The binder covered a long, mostly helical face of a bacterial four-helix bundle copper-binding protein. Cysteines and alanines lined the middle of that face, with charged side chains along its margins. All structures and binding effects described here were computed, and none was measured.

Target sequence: MANHQFQECIDACLSCAQVCTHCATACLQEENVAHLRKCIQLDMECAAICRAAAEVMTLVSDFSAHMCRVCADACSACANECEEHAAMGDQDQMLWSTLD

Starting binder: MEKKTTKLYKKLEELLQKAESVLKKSSSKNKIGKYFLKRIIIQANSLKKILRALEIIGENTEEVFYKRLKKGYKRLKRAFKKFVKAVKKNK

Predicted starting complex, target first:
Amino acid sequence: MANHQFQECIDACLSCAQVCTHCATACLQEENVAHLRKCIQLDMECAAICRAAAEVMTLVSDFSAHMCRVCADACSACANECEEHAAMGDQDQMLWSTLD
Amino acid sequence: MEKKTTKLYKKLEELLQKAESVLKKSSSKNKIGKYFLKRIIIQANSLKKILRALEIIGENTEEVFYKRLKKGYKRLKRAFKKFVKAVKKNK
Repeated sequence: MANHQFQECIDACLSCAQVCTHCATACLQEENVAHLRKCIQLDMECAAICRAAAEVMTLVSDFSAHMCRVCADACSACANECEEHAAMGDQDQMLWSTLD
Repeated sequence: MEKKTTKLYKKLEELLQKAESVLKKSSSKNKIGKYFLKRIIIQANSLKKILRALEIIGENTEEVFYKRLKKGYKRLKRAFKKFVKAVKKNK
């Protein structure tokens, strides 16, 4: 089995899935979790898509290019949600004020 | 001279390096902010690796693929800039 040419992407997608899962669970621990509902959902969606993409690339599937495209879309949607929370930074002072 | 994909790859590397620098300086007290910043770093790296994988797989998807990855880069960059601005404003 010769998957080494996709191995870096497979590893990156698995890392992305792990960090998105982590981010979702971290959001659940916040007292203002209601403001993070969409971030949590997009994190979970991105994690699921990235795991599927990694598996499909491991299989050397004809679907690999399609899954890479869906994975990029999921990253874009997740990044857009992150941007919205950055814009609300003044209202979430504890989140931003301790990054020093 | 240079392909659009090569330029996008370099831009993703720049964003990743800047975000890692900010993460290194971040306080351990702000766990959620660290997770958001780590997400930006990992997603930038993922877009880099997806770009390379699709160059191997499918030449016929280059324009649509490039467009979606560039959109992802722009959103990550905007999110990072707003994150840094919010940190500065609170200092």

The binder met the target mainly through its second and third helices. Each candidate was made from the incumbent, the best design up to that point, and compared with it. Mutations always refer to the binder, and a slash joins those made together.

K29E/I32F/K34R was classified as strongly affinity-reducing in the prediction. On helix 2, I32 had rested against the target's A26, C27, E30 and L95, while K29, in the preceding loop, and K34 only grazed target T98 and L99. The candidate could not be placed reliably on the target, so there were no new contacts to read. A rigid phenyl ring may have been too bulky at 32, but the three mutations could not be separated.

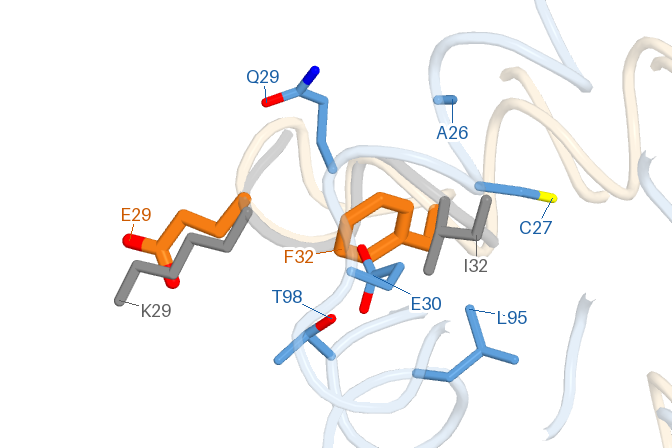
I32F and K29E laid onto the earlier design's pose near target A26, C27, E30, L95 and T98, with old side chains gray, new ones orange and target residues blue. Dashes in these pictures mark polar contacts in a single prediction; the discussion ignores those that don't recur across predictions.

Y35K/I57L/L76S was expected to come out far behind the incumbent. Binder Y35 had lain on target H22, C23 and A26, and I57, at the far end of helix 2, on F6, S64 and A65. On helix 3, L76 had met target A79. No dependable complex emerged. Putting a charge and a small hydroxyl group where larger side chains had covered the target plausibly cost nonpolar packing.

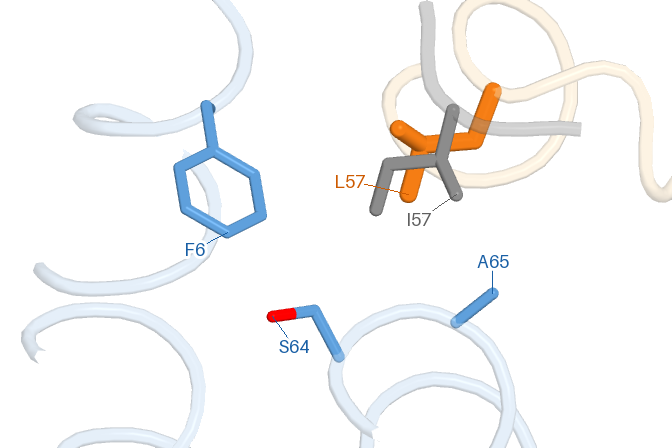
I57L beside target F6, S64 and A65.

With R39F/K49L/A53M, predicted affinity fell steeply. Binder R39 had both packed on target C23 and C78 and formed a salt bridge, a close pairing of opposite charges, with D43. Binder K49 had lain along target E8, C9 and A12, pairing with E8, and the small A53 had sat against C9. The candidate gave up both charge pairs and added bulk at 53, and its position on the target became uncertain. Which change mattered most was unresolved.

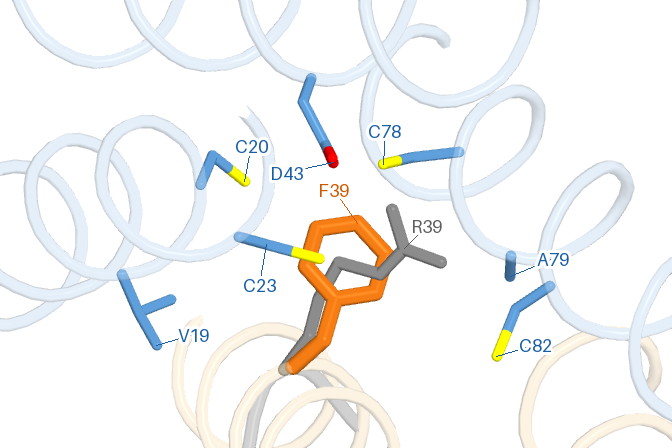
R39F laid onto the earlier design's pose, near target C23, D43, C78 and C82.

The binder carrying S26T/Q43R was predicted to bind less readily. Its loop residue S26 had only brushed target L99 and D100, whereas Q43, in the middle of helix 2, had leaned on target C78. The calculation did not settle on a binding arrangement. Arginine's charge may have been hard to accommodate among cysteines, although S26T could also have contributed.

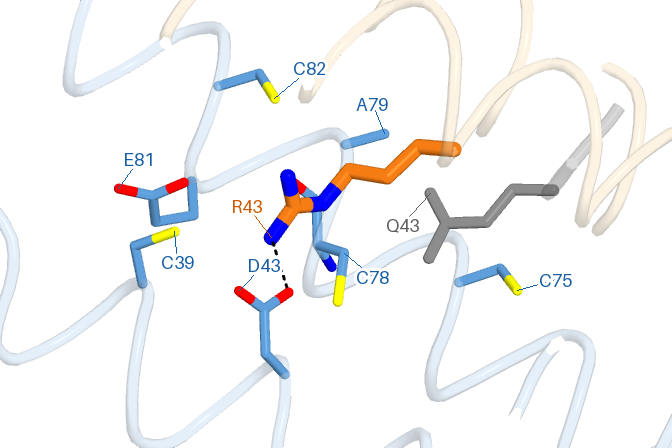
Q43R among target D43, C75, C78, A79 and C82.

K25E/L54I was predicted to be strongly affinity-reducing. K25, on helix 1, had been at the very edge of target D100, and L54, on helix 2, had pressed on target A65 and C68. The modelled complex was too uncertain to interpret. Glutamate could have been repelled by the aspartate, and isoleucine, which branches closer to the backbone than leucine, could have fitted differently.

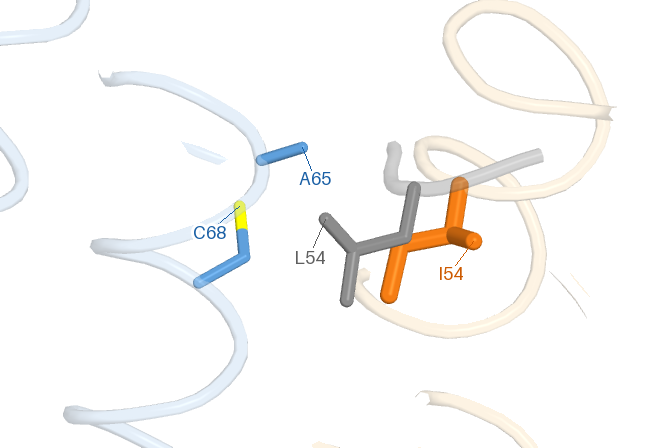
L54I next to target A65 and C68.

G72I/N90Q came out level with the incumbent in the calculation and was not kept. Both sites were on helix 3. Glycine 72 had skimmed target S76, and isoleucine found no lasting partner. Glutamine 90 gave up asparagine's contact with target S97 and just reached L99 and D100. Elsewhere, binder I50 gained target C13 while F36 lost C23 and C27, so gains and losses may have cancelled.

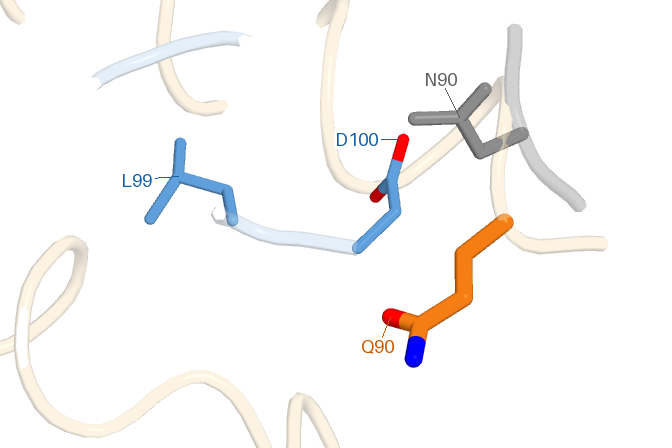
N90Q near target L99 and D100, with the old binder laid onto the new pose.

Where K34H/N45Y/L76Q was made, predicted affinity slipped. Binder K34 and N45, both on helix 2, had made only glancing contact with target L99 and A12, while L76 had packed on target A79. No trustworthy placement was found. This was another polar replacement at 76 in a losing candidate, which hinted at a preference for nonpolar side chains there, though neither had been tested alone.

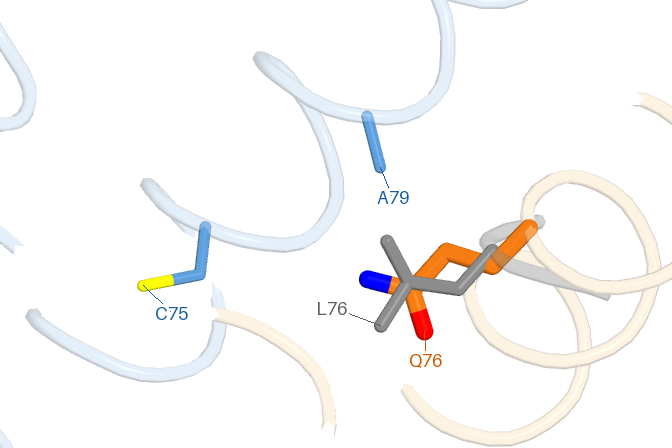
L76Q beside target C75 and A79.

Given K29M/L54F/R68G, the binder was expected to bind far less readily. The loop's K29 had hardly reached target T98, and L54 had covered A65 and C68. On helix 3, R68 had formed a salt bridge with target D73 while lying near the like-charged R69. The candidate had no well-defined bound position. Phenylalanine may have been the wrong shape at 54, and glycine, being very flexible, tends to destabilize a helix.

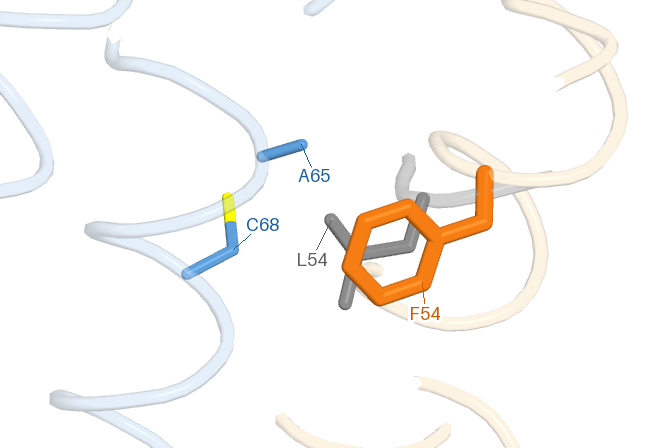
L54F next to target A65 and C68.

Y35L was classified as strongly affinity-enhancing in the prediction and became the incumbent. Leucine kept tyrosine's packing on target H22 and C23 but let go of A26, and one helical turn along, binder R39 gained contact with target V19. This was a single mutation, so the credit belonged to it. The modest contact changes did not fully explain so large a gain, but a compact aliphatic side chain may have let helix 2 seat better than the long aromatic one had.

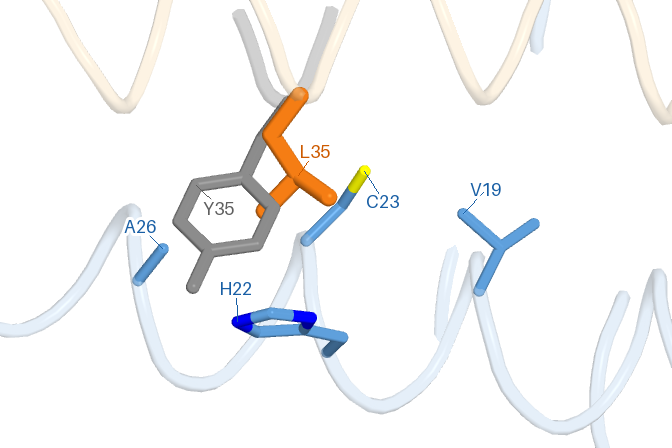
Y35L against target V19, H22, C23 and A26.

Q43F/G58L was expected to finish far behind this new incumbent. Binder Q43 had by now been resting on target C75, and G58, in the loop after helix 2, had no regular contact. The candidate could not be positioned with any certainty. Glycine often allows backbone angles that leucine resists, so the turn may have suffered, but this result alone could not distinguish that from an effect at 43.

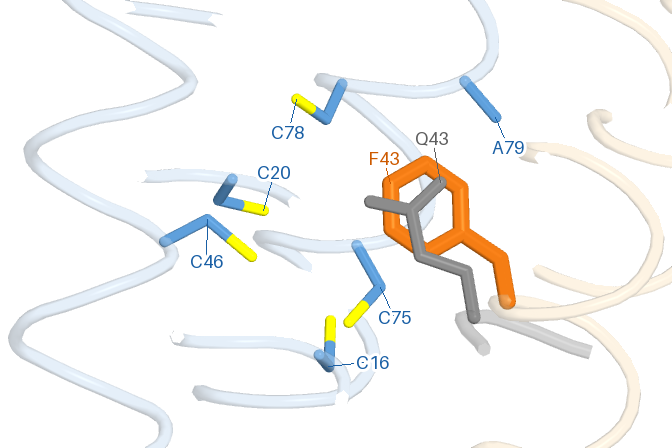
Q43F among target C16, C20, C46, C75, C78 and A79.

With I32L/Q43F/R68T, predicted affinity climbed, and the candidate took over as incumbent. Where glutamine had touched target C75, phenylalanine reached C16, C20, C46, C75, C78 and A79. Cysteine side chains are fairly nonpolar and polarizable, which makes them good neighbors for an aromatic ring. Leucine 32 retained target A26, E30 and L95 but lost C27. Threonine 68 traded the salt bridge with target D73 for packing on R69, which binder V64 also reached.

The ring was the most conspicuous addition, although no variant isolated its contribution. Its presence in a successful candidate also suggested that G58L had been the difficulty in the previous one.

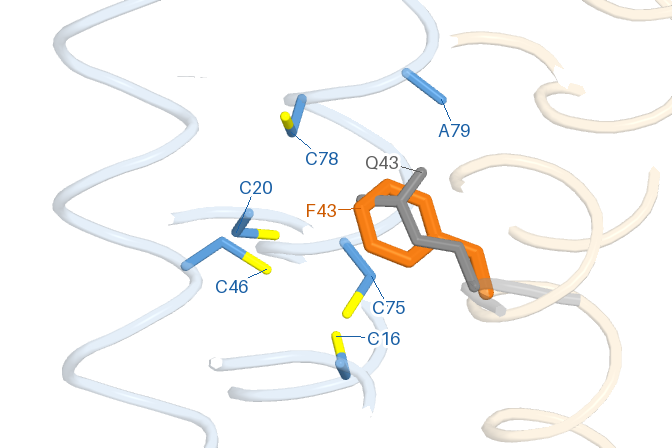
Q43F and the surrounding target residues C16, C20, C46, C75, C78 and A79.

The binder with I56Y was predicted to bind much less readily. Near the end of helix 2, isoleucine had packed on target F6. Tyrosine turned instead to the target's M1 and A2 and hydrogen-bonded to the backbone of A2. At the opposite end of the interface, binder S27 and N30 lost their hold on target D100 and T98. A hydrogen bond to a probably mobile chain end seemed a poor exchange for packing against a phenyl ring.

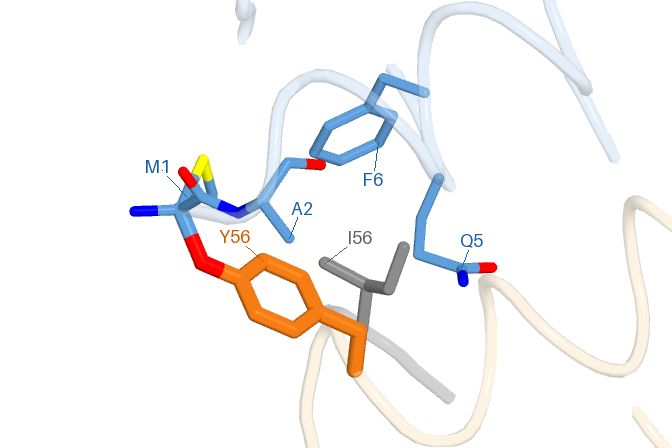
I56Y near target M1, A2, Q5 and F6.

L32K was computed to be strongly affinity-reducing. Leucine had covered target A26, E30 and L95, and with lysine the binder no longer had a convincing placement. The nearby glutamate might have looked like a partner for a positive charge, but the result suggested that nonpolar coverage mattered more. Isoleucine and leucine had both served here, whereas phenylalanine had appeared only in a losing candidate.

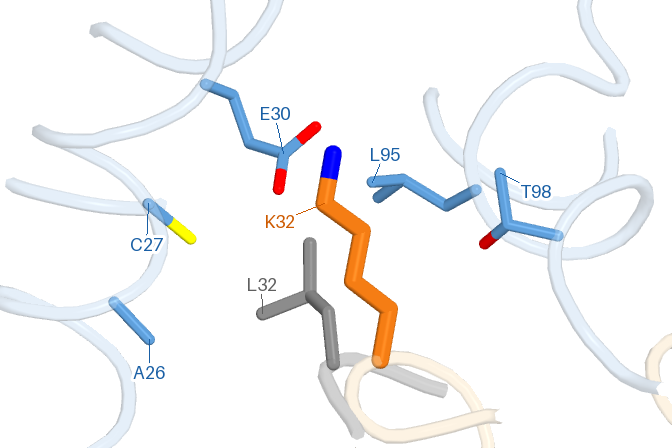
L32K laid onto the earlier design's pose, near target A26, C27, E30 and L95.

S46M was expected to run level with the incumbent, which stayed in place. In the middle of helix 2, serine had hydrogen-bonded to the backbone of target A12. Methionine replaced that bond with packing on A12, C13, C16, C71 and C75, but binder I50 and A53 both lost target C9. The long side chain evidently had room, yet what it added may only have repaid what was lost.

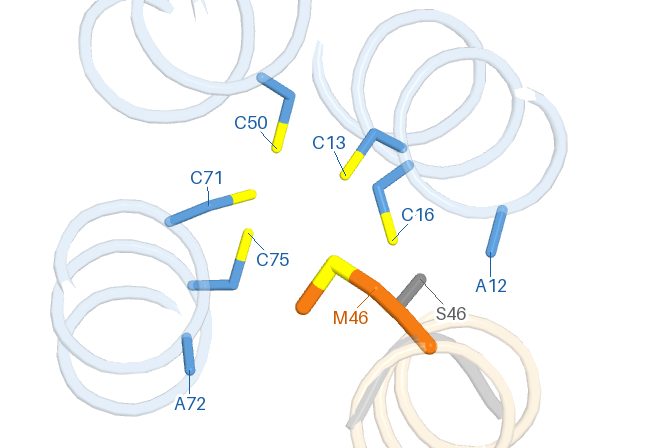
S46M among target A12, C13, C16, C71 and C75.

When L54I was made alone, predicted affinity dropped sharply. Leucine had packed on target A65, while isoleucine made no persistent contact and the whole binder shifted. Its N30 left target T98 for W96, and its F36 and R39 picked up target E83. The two side chains have the same atoms, so shape, or isoleucine's weaker helix preference, was the likely cause. This mutation might also have been enough to account for the K25E/L54I result.

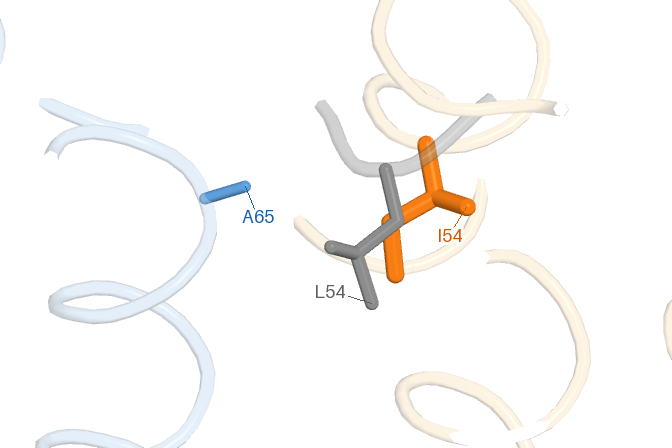
L54I beside target A65.

Carrying L35F/T68S/K82P, the binder was predicted to bind far less readily. Phenylalanine 35 failed to hold leucine's contacts with target H22 and C23. Serine 68 exchanged packing on target R69 for a hydrogen bond to D73. Proline 82 lost lysine's salt bridges to target E83 and E84, and lacking a backbone NH, it probably disturbed helix 3. The binder moved on the target. Blame could not be apportioned, though the result agreed with leucine suiting 35 better than an aromatic ring.

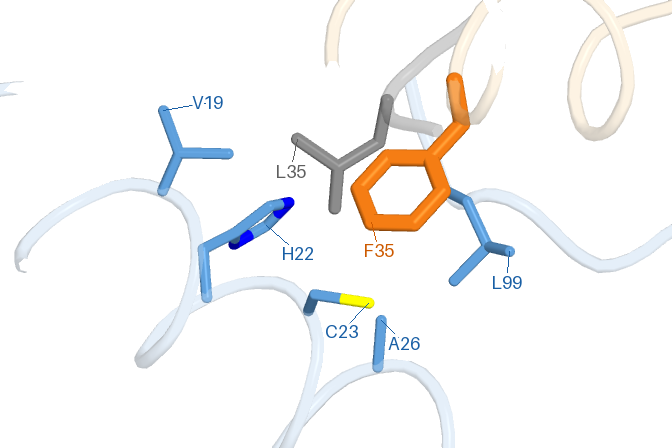
L35F near target V19, H22, C23 and A26.

K49E/L76I was classified as affinity-enhancing in the prediction and became the incumbent. Glutamate 49 kept the packing on target E8, C9 and A12, but turned a salt bridge with E8 into a close approach of like charges. Isoleucine 76 only grazed target A79, as leucine had in the preceding incumbent. Binder T68 gained target A72, while L32 lost A26, F36 lost L95, and N30 lost its hydrogen bond to T98. These contacts did not explain the improvement, although they showed that the lysine's salt bridge was dispensable here.

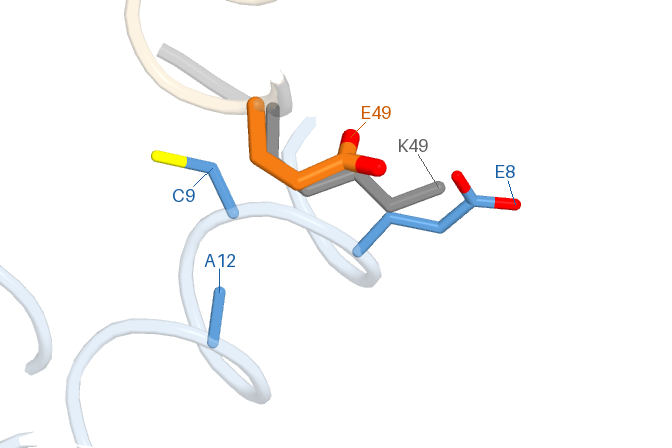
K49E beside target E8, C9 and A12.

I50M/K82R was expected to tie with the incumbent and was not carried forward. On helix 2, methionine kept isoleucine's contacts with target C68, C71 and A72 but lost C9. Arginine 82 preserved the salt bridge to target E83. Nearby, binder R52 lost its pairing with target E8, and S46 regained a hydrogen bond to the backbone of A12. Each replacement retained the chemistry of the original, which probably accounted for the even result.

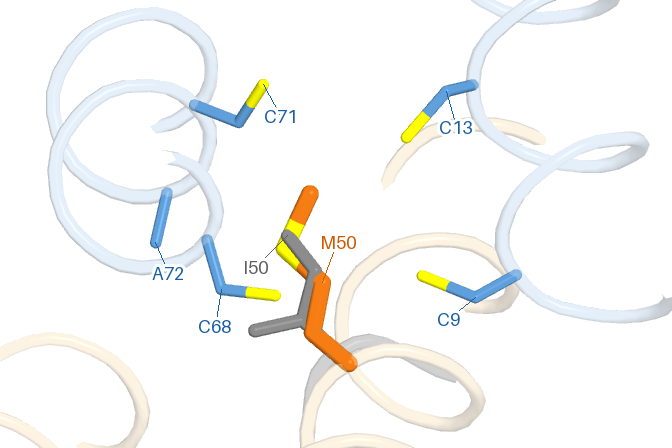
I50M among target C9, C13, C68, C71 and A72.

With K29L/K71N, predicted affinity was preserved, and the incumbent again stood. Neither lysine nor leucine at loop position 29 held on to the target. On helix 3, K71 had brushed target D73 and S76, and asparagine brushed only S76. Binder R75 lost a hydrogen bond to S76, with little apparent cost. Both mutated sites seemed too peripheral to matter much.

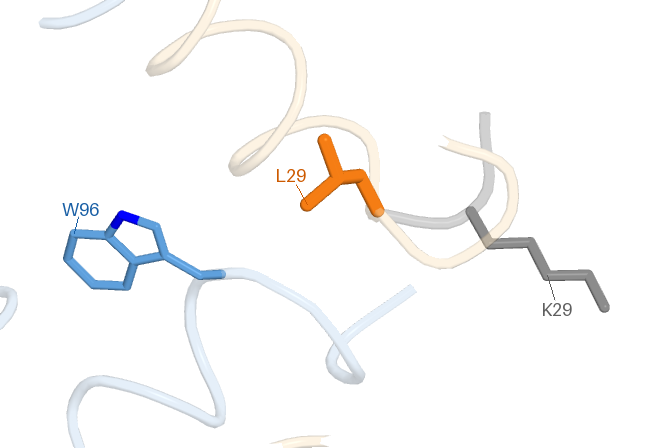
K29L near target W96, with the old binder laid onto the new pose.

The best design overall was therefore I32L/Y35L/Q43F/K49E/R68T/L76I. It was predicted to bind far better than the starting binder, and its interface was modelled with confidence.

Final binder: MEKKTTKLYKKLEELLQKAESVLKKSSSKNKLGKLFLKRIIIFANSLKEILRALEIIGENTEEVFYKTLKKGYKRIKRAFKKFVKAVKKNK

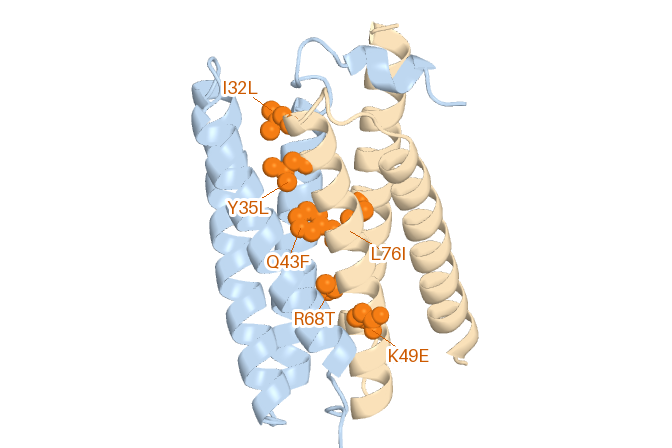
The whole final complex, with the target pale blue, the binder pale orange and side chains that differ from the start shown as orange spheres.

The predictions favored a binder whose second helix laid well-fitted nonpolar side chains along the target's cysteine-rich face. At the center, F43 sat among the target's cysteines, flanked by I42 on target S15, C16 and V19 and by I50 on C9, C68, C71 and A72. Toward one end, the best-supported choices were leucine at 35, against target H22 and C23, and leucine or isoleucine at 32. At the other, they were leucine at 54, against target A65, and isoleucine at 56, against F6.

Around this strip, the favored design paired binder R39 with target D43, R52 with E8, and R78 and K82 with E83, while its F83 and V87 covered target W96. These contacts were retained, but their individual worth was not established. Methionine at 46 or 50 and arginine at 82 were tolerated without a predicted gain.

The predictions argued most clearly against lysine at 32, isoleucine at 54 and tyrosine at 35 or 56. With less certainty, because other mutations came along, they disfavored arginine at 43, polar residues at 76, replacing the loop glycine at 58, and putting glycine or proline into helix 3. On this surface, the modelled fit of a side chain mattered more than simply adding bulk or a possible charge pair.